# Mutating a nanobody against an Rrf2 family regulator

The surface this nanobody covers on its target, a bacterial Rrf2 family transcriptional regulator, consists of short strands and their neighbouring loops. The strands present tyrosine and leucine side chains, while the loops supply arginines and backbone groups that can form hydrogen bonds. All structures and binding outcomes here were computed, and none was tested by experiment.

Target sequence: MPMHMITEAVNLGIHAMLVLTANPDRRLSTSNIAERLRVSPSHLAKVMQKLARARLVYSMRGTTGGFLLAHPPDEISIARILDAVDPEVRFDSCMLHLPRCKKGHCPVSDLHDSIHKLVRERFEKLTLMDFSENMDELKMPENG

Starting nanobody: EVQLVESGGGLVQAGGSLRLSCVASGIDISDDWLAWYRQPPGNERDWVATILPAGTYSADSVKGRFTVSRDNAKNTLYLQMNSLEPEDTATYYCWDDENDIWGQGTLVTVSS

Co-folded model of the target and the binder:
């Protein structure tokens, strides 16, 4: 079982932001991004709202709408995206998923806390710019 | 009193140029997310151009012809409009996203 440090929503948020990063000169709709990522537009729409509320994307007014990346990609850490999409996520301290695990000193809890701290520290330093080698797959087709 | 005041609109022949200004008073718009929208006669307000920390952006219909900029020392947002077309005829509004404030608009009429 993989560690549940990245939810499906957070993963989708990261990839949506990478699509915007790969297309810096274009306004992209929810449908544009969903098509590129091959995901449900309705699920993506909820994630985009959270990103806009966190002011990571500019959400345009008007009938067509659309999104733009609000900040330079080297200023947007993965941790900011995580916090925007799932601000109430708590990394479960019990990696064994025991329903009756009591509070106290648990050797697995110390390991779990260390892993979470390392992952958090890495995500605070990792930015959208660090994914530059992955951008070609996310570019939208040239119009026309 | 907090307000945005657009100016620089008017009548211009197709192919001409205009520069719109949006002066803020009662509020400092330095580093704010700022935009221009336009409302053609009988139509809904539509996005024209935006200044964000990431850069400047413009709608496809005006890309290459319109340039948005700002002068923080004058607390002013600008829209330079070149190669104007009759389809650009509209009332132009500036908007400050940070404070959710609109100006009253300035009319631009492009005659053929």
């Amino acid at each position: 079982m993989p560690m549940h440090m990245i939810t499906e929503a957070v993963n989708l948020g990261i990839h949506a932001m990478l699509v915007l990063t790969a297309n810096p000169d274009r306004r992209l709709s929810t449908s544009n991004i969903a098509e590129r990522l091959r995901v449900s537009p309705s699920h993506l729409a909820k994630v985009m709202q959270k990103l806009a509320r966190a002011r990571l994307v500019y959400s345009m007014r008007g009938t067509t709408g659309g999104f733009l990346l609000a900040h330079p990609p080297d200023e947007i850490s993965i941790a900011r995206i995580l916090d925007a999409v799932d601000p109430e996520v708590r990394f479960d301290s019990c990696m064994l998923h025991l329903p009756r695990c009591k509070k106290g000193h648990c050797p697995v809890s110390d390991l779990h806390d260390s892993i979470h701290k390392l992952v958090r520290e890495r995500f605070e330093k990792l930015t959208l710019m660090d994914f530059s080698e992955n951008m070609d797959e996310l570019k939208m087709p040239e119009n026309g | 009193e907090v307000q945005l005041v657009e100016s620089g609109g008017g009548l211009v022949q197709a192919g001409g140029s205009l520069r719109l200004s949006c002066v803020a008073s009662g509020i400092d718009i330095s580093d704010d997310w700022l935009a221009w929208y336009r409302q053609p006669p009988g139509n809904e307000r539509d996005w024209v151009a935006t200044i964000l920390p990431a850069g400047t952006y413009s709608a496809d219909s005006v890309k290459g012809r319109f340039t948005v900029s700002r002068d923080n020392a004058k607390n002013t947002l600008y829209l330079q409009m070149n190669s104007l077309e009759p389809e650009d005829t509209a009332t132009y509004y500036c908007w400050d996203d940070e404070n959710d404030i609109w100006g009253q608009g300035t009319l631009v009429t492009v005659s053929s």

Residues are numbered sequentially along each chain, without an antibody numbering scheme. At the start, the nanobody's CDR1 and CDR2 loops lay over target Tyr58, Leu68, Ala70 and His71, acidic CDR3 residues paired with target Arg55 and Arg61, and the framework added further contacts. Each variant was made from, and compared with, the working design, meaning the best one so far.

## L52E

The L52E variant was predicted to be strongly detrimental. Leu52, in CDR2, had rested against target Tyr58 and Leu68, and with glutamate there the complex could not be modelled reliably. Burying a charge against these largely nonpolar side chains was probably costly.

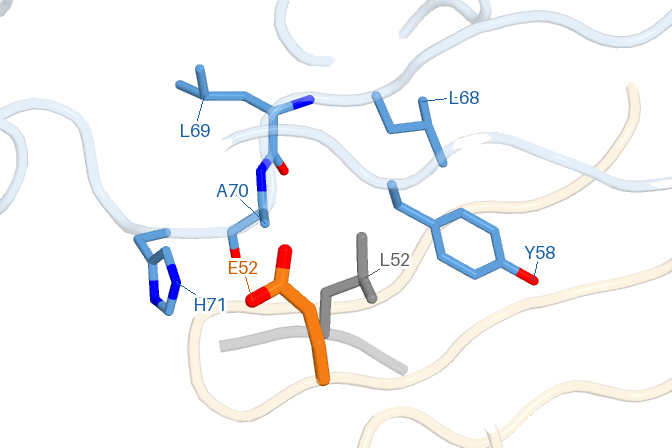
L52E laid onto the earlier pose near target Tyr58 and Leu68, with the old side chain gray, the new one orange and target residues blue. Only one of the repeated predictions is pictured each time, with dashes for its possible hydrogen bonds; the description keeps to bonds found in a majority of the models.

## Y57T

The Y57T variant was predicted to bind less tightly than the working design. Tyr57, in CDR2, had leaned on target Leu68. Threonine kept that contact and added target Asp25, while binder Trp33 reached target Val57. The added contacts apparently did not replace what a broad ring offered the leucine.

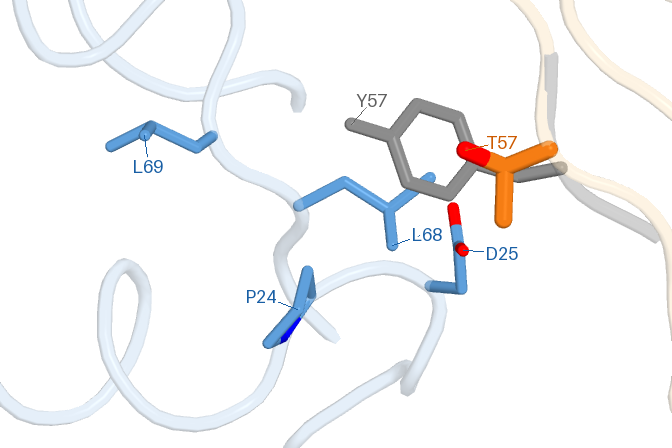
Y57T beside target Pro24, Asp25, Leu68 and Leu69.

## W33Y + T50M

Built from the working design, W33Y + T50M was the weaker predicted binder. Trp33, in CDR1, had spanned target Arg55, Tyr58 and Ala70, but tyrosine reached only Tyr58. In CDR2, Met50 touched target Tyr58 as threonine had.

Binder Tyr57 gained a hydrogen bond to the backbone of target Leu69, and binder Asp97 met Tyr58. However, framework Tyr37 lost its hydrogen bonds to target Tyr58 and the Arg61 backbone, along with its packing against Arg61. Either mutation could have caused the damage.

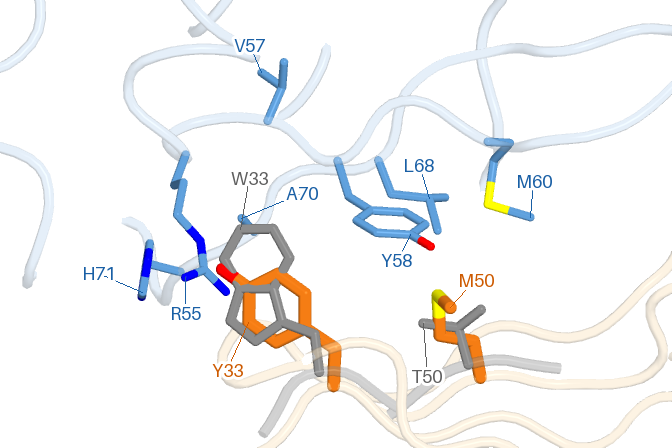
W33Y + T50M near target Arg55, Tyr58, Leu68 and Ala70.

## Y57F

The Y57F variant was predicted to be beneficial and became the working design. Phenylalanine lay against target Leu68 just as tyrosine had, so the contacts alone did not explain the gain. Plausibly the ring did the useful work, and removing the hydroxyl spared a polar group an unfavorable setting.

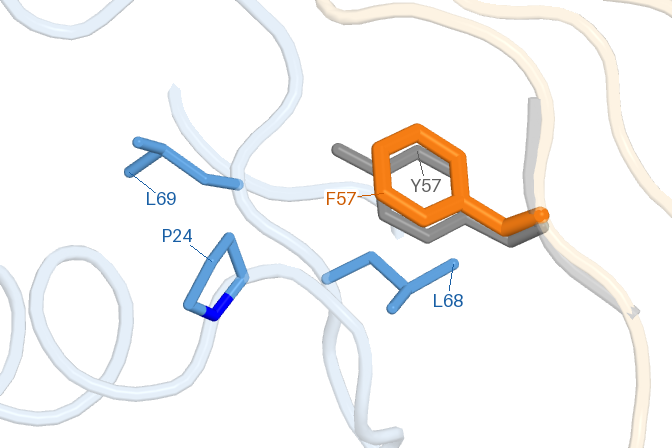
Y57F beside target Pro24, Leu68 and Leu69.

## D28S + W33F

The modelled complex with D28S + W33F was less tight than with the working design. Neither aspartate nor serine at CDR1 position 28 made lasting contact with the target. Phe33 kept tryptophan's partners, target Arg55, Tyr58 and Ala70, and binder Asp97 met Tyr58.

The losses were in the framework. Glu44 left target Thr63, Trp47 left target Leu68, and Lys63 lost its hydrogen bond to the backbone of target Asp25. A smaller ring may have changed how the nanobody sat, although D28S could also have contributed.

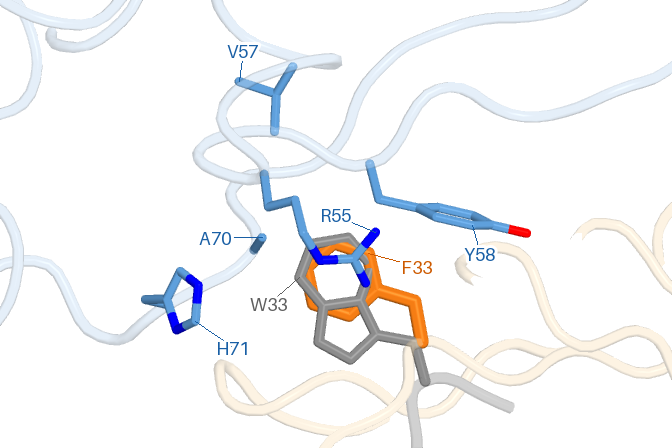
W33F among target Arg55, Val57, Tyr58 and Ala70.

## L52Y

The L52Y variant was predicted to be a much weaker binder than the working design. Leu52 now sat among target Tyr58, Leu68 and Ala70, and tyrosine in its place yielded no dependable binding orientation. The space that suited leucine may have been too tight for a rigid ring with a polar tip.

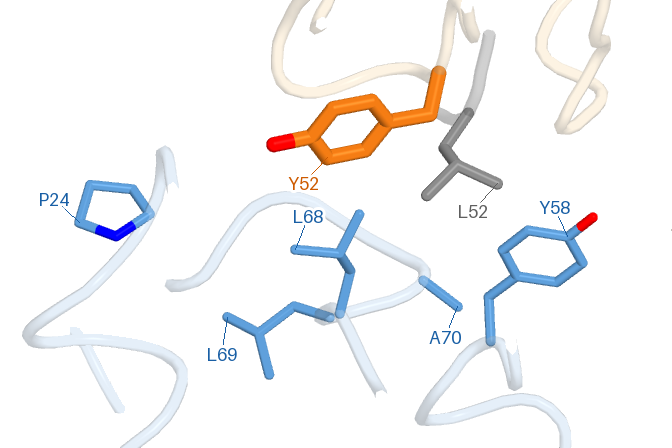
L52Y near target Tyr58, Leu68 and Ala70.

## W33Y

On its own, W33Y was computed to be severely detrimental. Tryptophan had covered target Arg55, Tyr58 and Ala70, whereas the tyrosine variant could not be placed with confidence. Tyrosine had retained a pose alongside T50M, but that design also differed at position 57, so methionine could not be credited with a rescue.

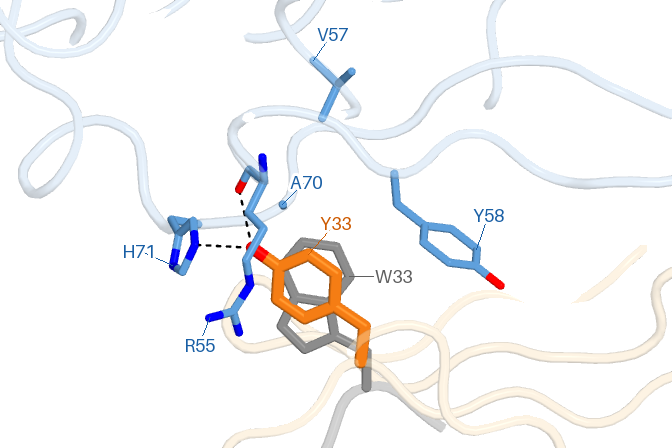
W33Y near target Arg55, Tyr58 and Ala70.

## A54N

The A54N variant was predicted to bind far less tightly than the working design. Ala54, in CDR2, had touched target Ala70 and His71 and formed a backbone-to-backbone hydrogen bond with Ala70. Asparagine kept that bond and the His71 contact, added a hydrogen bond to the backbone of target Leu69, and traded Ala70 packing for target Pro72.

The contacts did not readily explain so large a drop. A new hydrogen bond need not pay for itself, since a polar side chain must shed water and find room to make it.

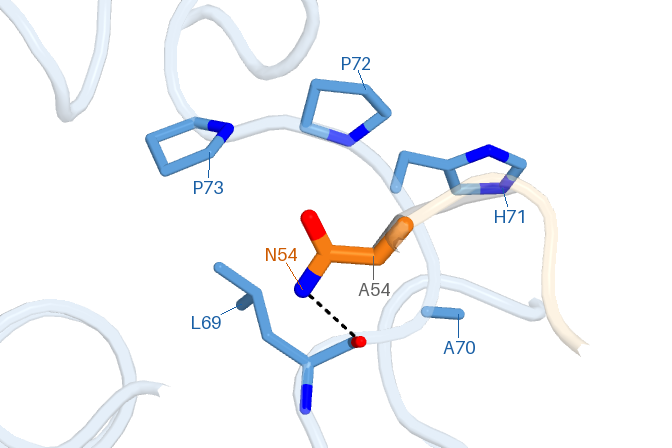
A54N beside target Leu69, Ala70, His71 and Pro72.

## L52F + F57M

Made from the working design, L52F + F57M was by far the weaker predicted binder. Both original CDR2 side chains had touched target Leu68, with Leu52 also reaching Tyr58 and Ala70. No credible pose remained. Both replacements were hydrophobic, suggesting that shape mattered too, though their effects could not be separated.

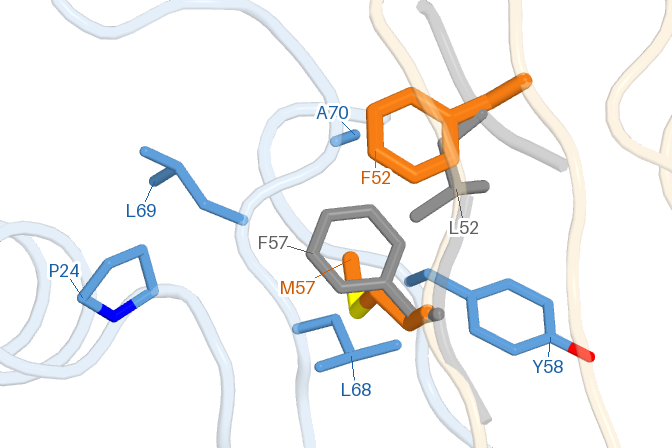
L52F + F57M laid onto the earlier pose near target Tyr58, Leu68 and Ala70.

## T50S + D97S

The predicted effect of T50S + D97S was strongly detrimental. Thr50 had touched target Tyr58, and Asp97, in CDR3, had formed a salt bridge with target Arg55. The variant's position on the target was uncertain. The serines removed a methyl group and a negative charge, and either loss might have been responsible.

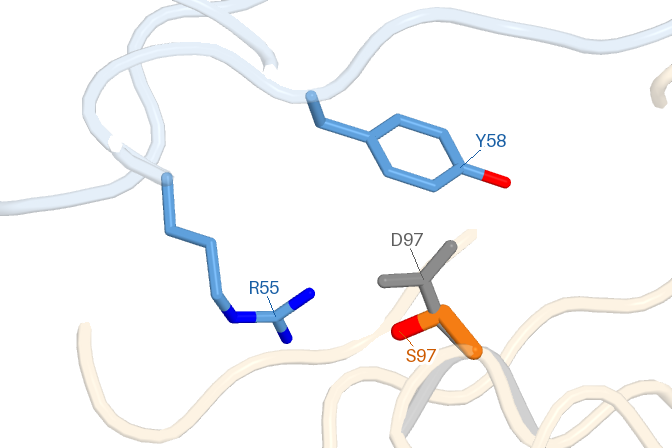
D97S laid onto the earlier pose near target Arg55 and Tyr58.

## P53V

The complex with P53V was expected to be much looser than with the working design. Pro53 had nestled against target Ala70 and His71, and valine gave no trustworthy model of binding. Proline restricts the backbone, so it may have held CDR2 in shape for the neighbouring hydrogen bond between binder Ala54 and target Ala70.

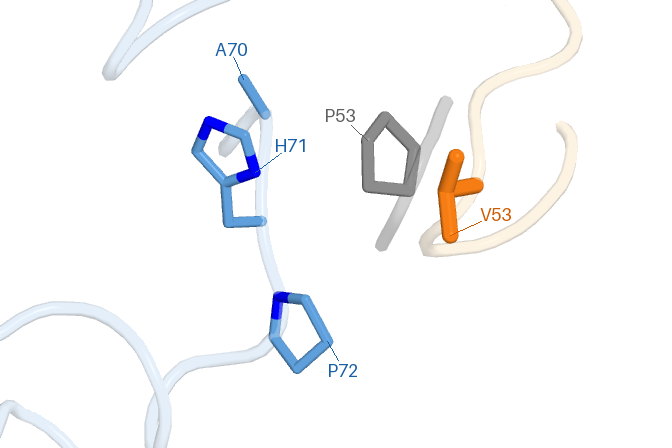
P53V beside target Ala70, His71 and Pro72.

## W33M

Derived from the working design, W33M was a much weaker binder in the prediction. Methionine still reached target Arg55, Tyr58 and Ala70, and binder Asp97 met Tyr58. Yet framework Tyr37 lost its hydrogen bond to target Tyr58, Glu44 left target Thr63, and Trp47 left target Leu68. As with D28S + W33F, contacts failed away from position 33, suggesting that tryptophan's broad, rigid ring helped seat the whole nanobody.

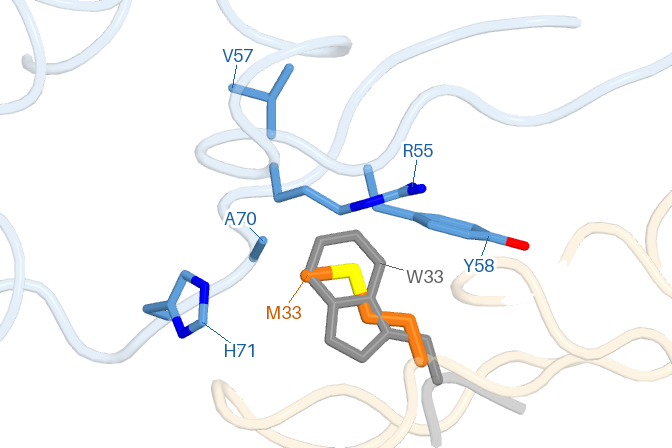
W33M among target Arg55, Val57, Tyr58 and Ala70.

## F57R + E98Y

The F57R + E98Y variant was predicted to be detrimental. Arg57 kept phenylalanine's contact with target Leu68, formed a salt bridge with target Asp25, and both touched target Pro24 and hydrogen-bonded to its backbone. In CDR3, Glu98 had paired with target Arg55, but tyrosine made no persistent contact.

Framework Asp46 also gained a salt bridge with target Arg27, while binder Ala54 lost its packing against target Ala70. The new polar contacts apparently did not offset the losses, and neither mutation could be singled out.

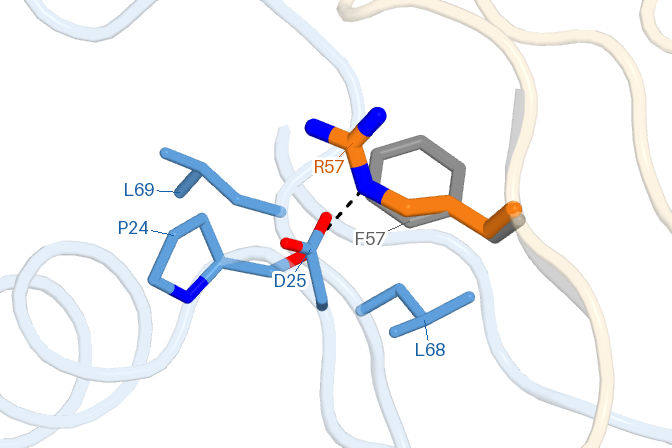
F57R beside target Pro24, Asp25 and Leu68.

## F57V + N99S

The F57V + N99S variant was modelled to bind far less tightly than the working design, and had no well-defined pose. Phe57 had covered target Leu68, whereas Asn99, in CDR3, had made no regular contact. Losing the ring was the likelier cause, although N99S could have altered its own loop.

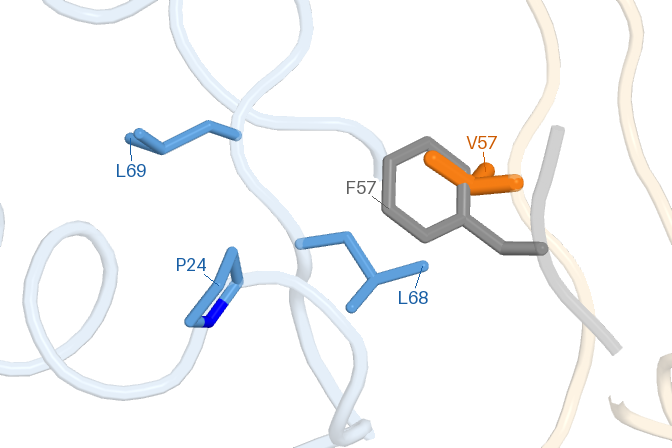
F57V near target Pro24, Leu68 and Leu69.

## W33Q

Against the working design, W33Q was much the weaker predicted binder. Its placement on the target was unreliable. Glutamine is flexible and polar, and probably could not reproduce the flat surface that tryptophan had offered target Arg55, Tyr58 and Ala70.

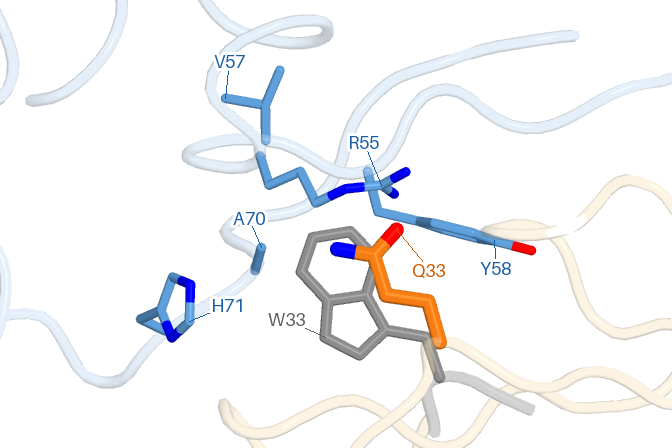
W33Q near target Arg55, Tyr58 and Ala70.

## F57L

The computed effect of F57L was strongly detrimental. Replacing the ring that had rested on target Leu68 left no convincing binding mode. Hydrophobicity alone therefore seemed insufficient at position 57, where the aromatic residues had fared best. The contacts did not explain why threonine had retained a pose when leucine did not.

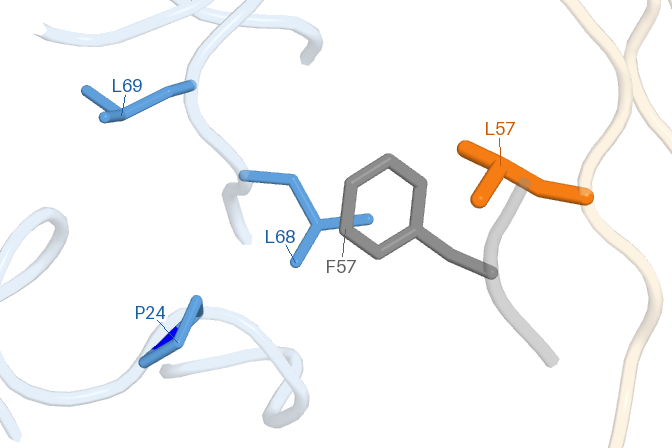
F57L near target Pro24, Leu68 and Leu69.

## W95T + E98K

The W95T + E98K variant was predicted to bind more tightly than the working design and replaced it. In CDR3, Trp95 had lain against target Arg61, and Glu98 had formed a salt bridge with target Arg55. Thr95 and Lys98 only grazed those respective arginines.

Binder Asp97, however, now bridged to Arg61 as well as Arg55 and touched target Tyr58, while framework Asp46 paired with target Arg27. Removing a bulky ring may have let CDR3 settle closer, or removing a neighbouring acid may have favored Asp97. Neither mutation was tested alone, so the gain belonged to the pair.

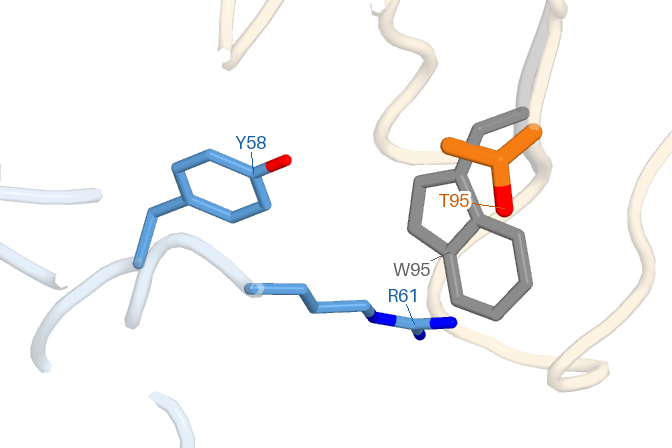
W95T near target Tyr58 and Arg61.

## The final design

The best design overall carried Y57F + W95T + E98K. It was predicted to bind far better than the starting nanobody, with a confidently modelled interface.

Final nanobody: EVQLVESGGGLVQAGGSLRLSCVASGIDISDDWLAWYRQPPGNERDWVATILPAGTFSADSVKGRFTVSRDNAKNTLYLQMNSLEPEDTATYYCTDDKNDIWGQGTLVTVSS

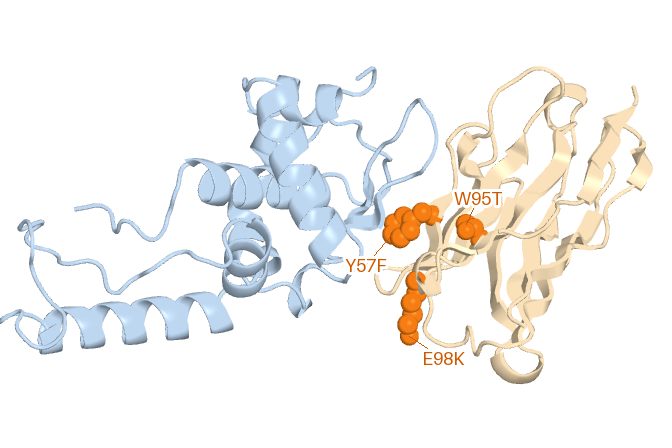
The whole final complex, with the target pale blue, the binder pale orange and the side chains that differ from the start as orange spheres.

## What this target wants from a binder

The predictions favor closely fitted nonpolar side chains over target Tyr58, Leu68 and Ala70. On the binder, that meant tryptophan at 33, leucine at 52 and phenylalanine at 57. Beside target Ala70 and His71, they favor proline at 53 and a small alanine at 54, whose backbone bonded to the target's.

Around this core, the best model paired binder Asp97 with target Arg55 and Arg61, Asp100 with Arg61, and Asp46 with Arg27. It kept binder Thr50 against target Tyr58, along with framework contacts from Tyr37, Glu44, Trp47, Lys63 and Trp102. These roles were not tested individually. Binder Trp95 and Glu98 proved replaceable when changed together to threonine and lysine.

The predictions argue against a smaller residue at binder position 33, a charge or ring at 52, and a nonaromatic residue at 57. They also caution against judging a mutation by its added polar contacts, since several variants gained hydrogen bonds or salt bridges and were still predicted to bind less well.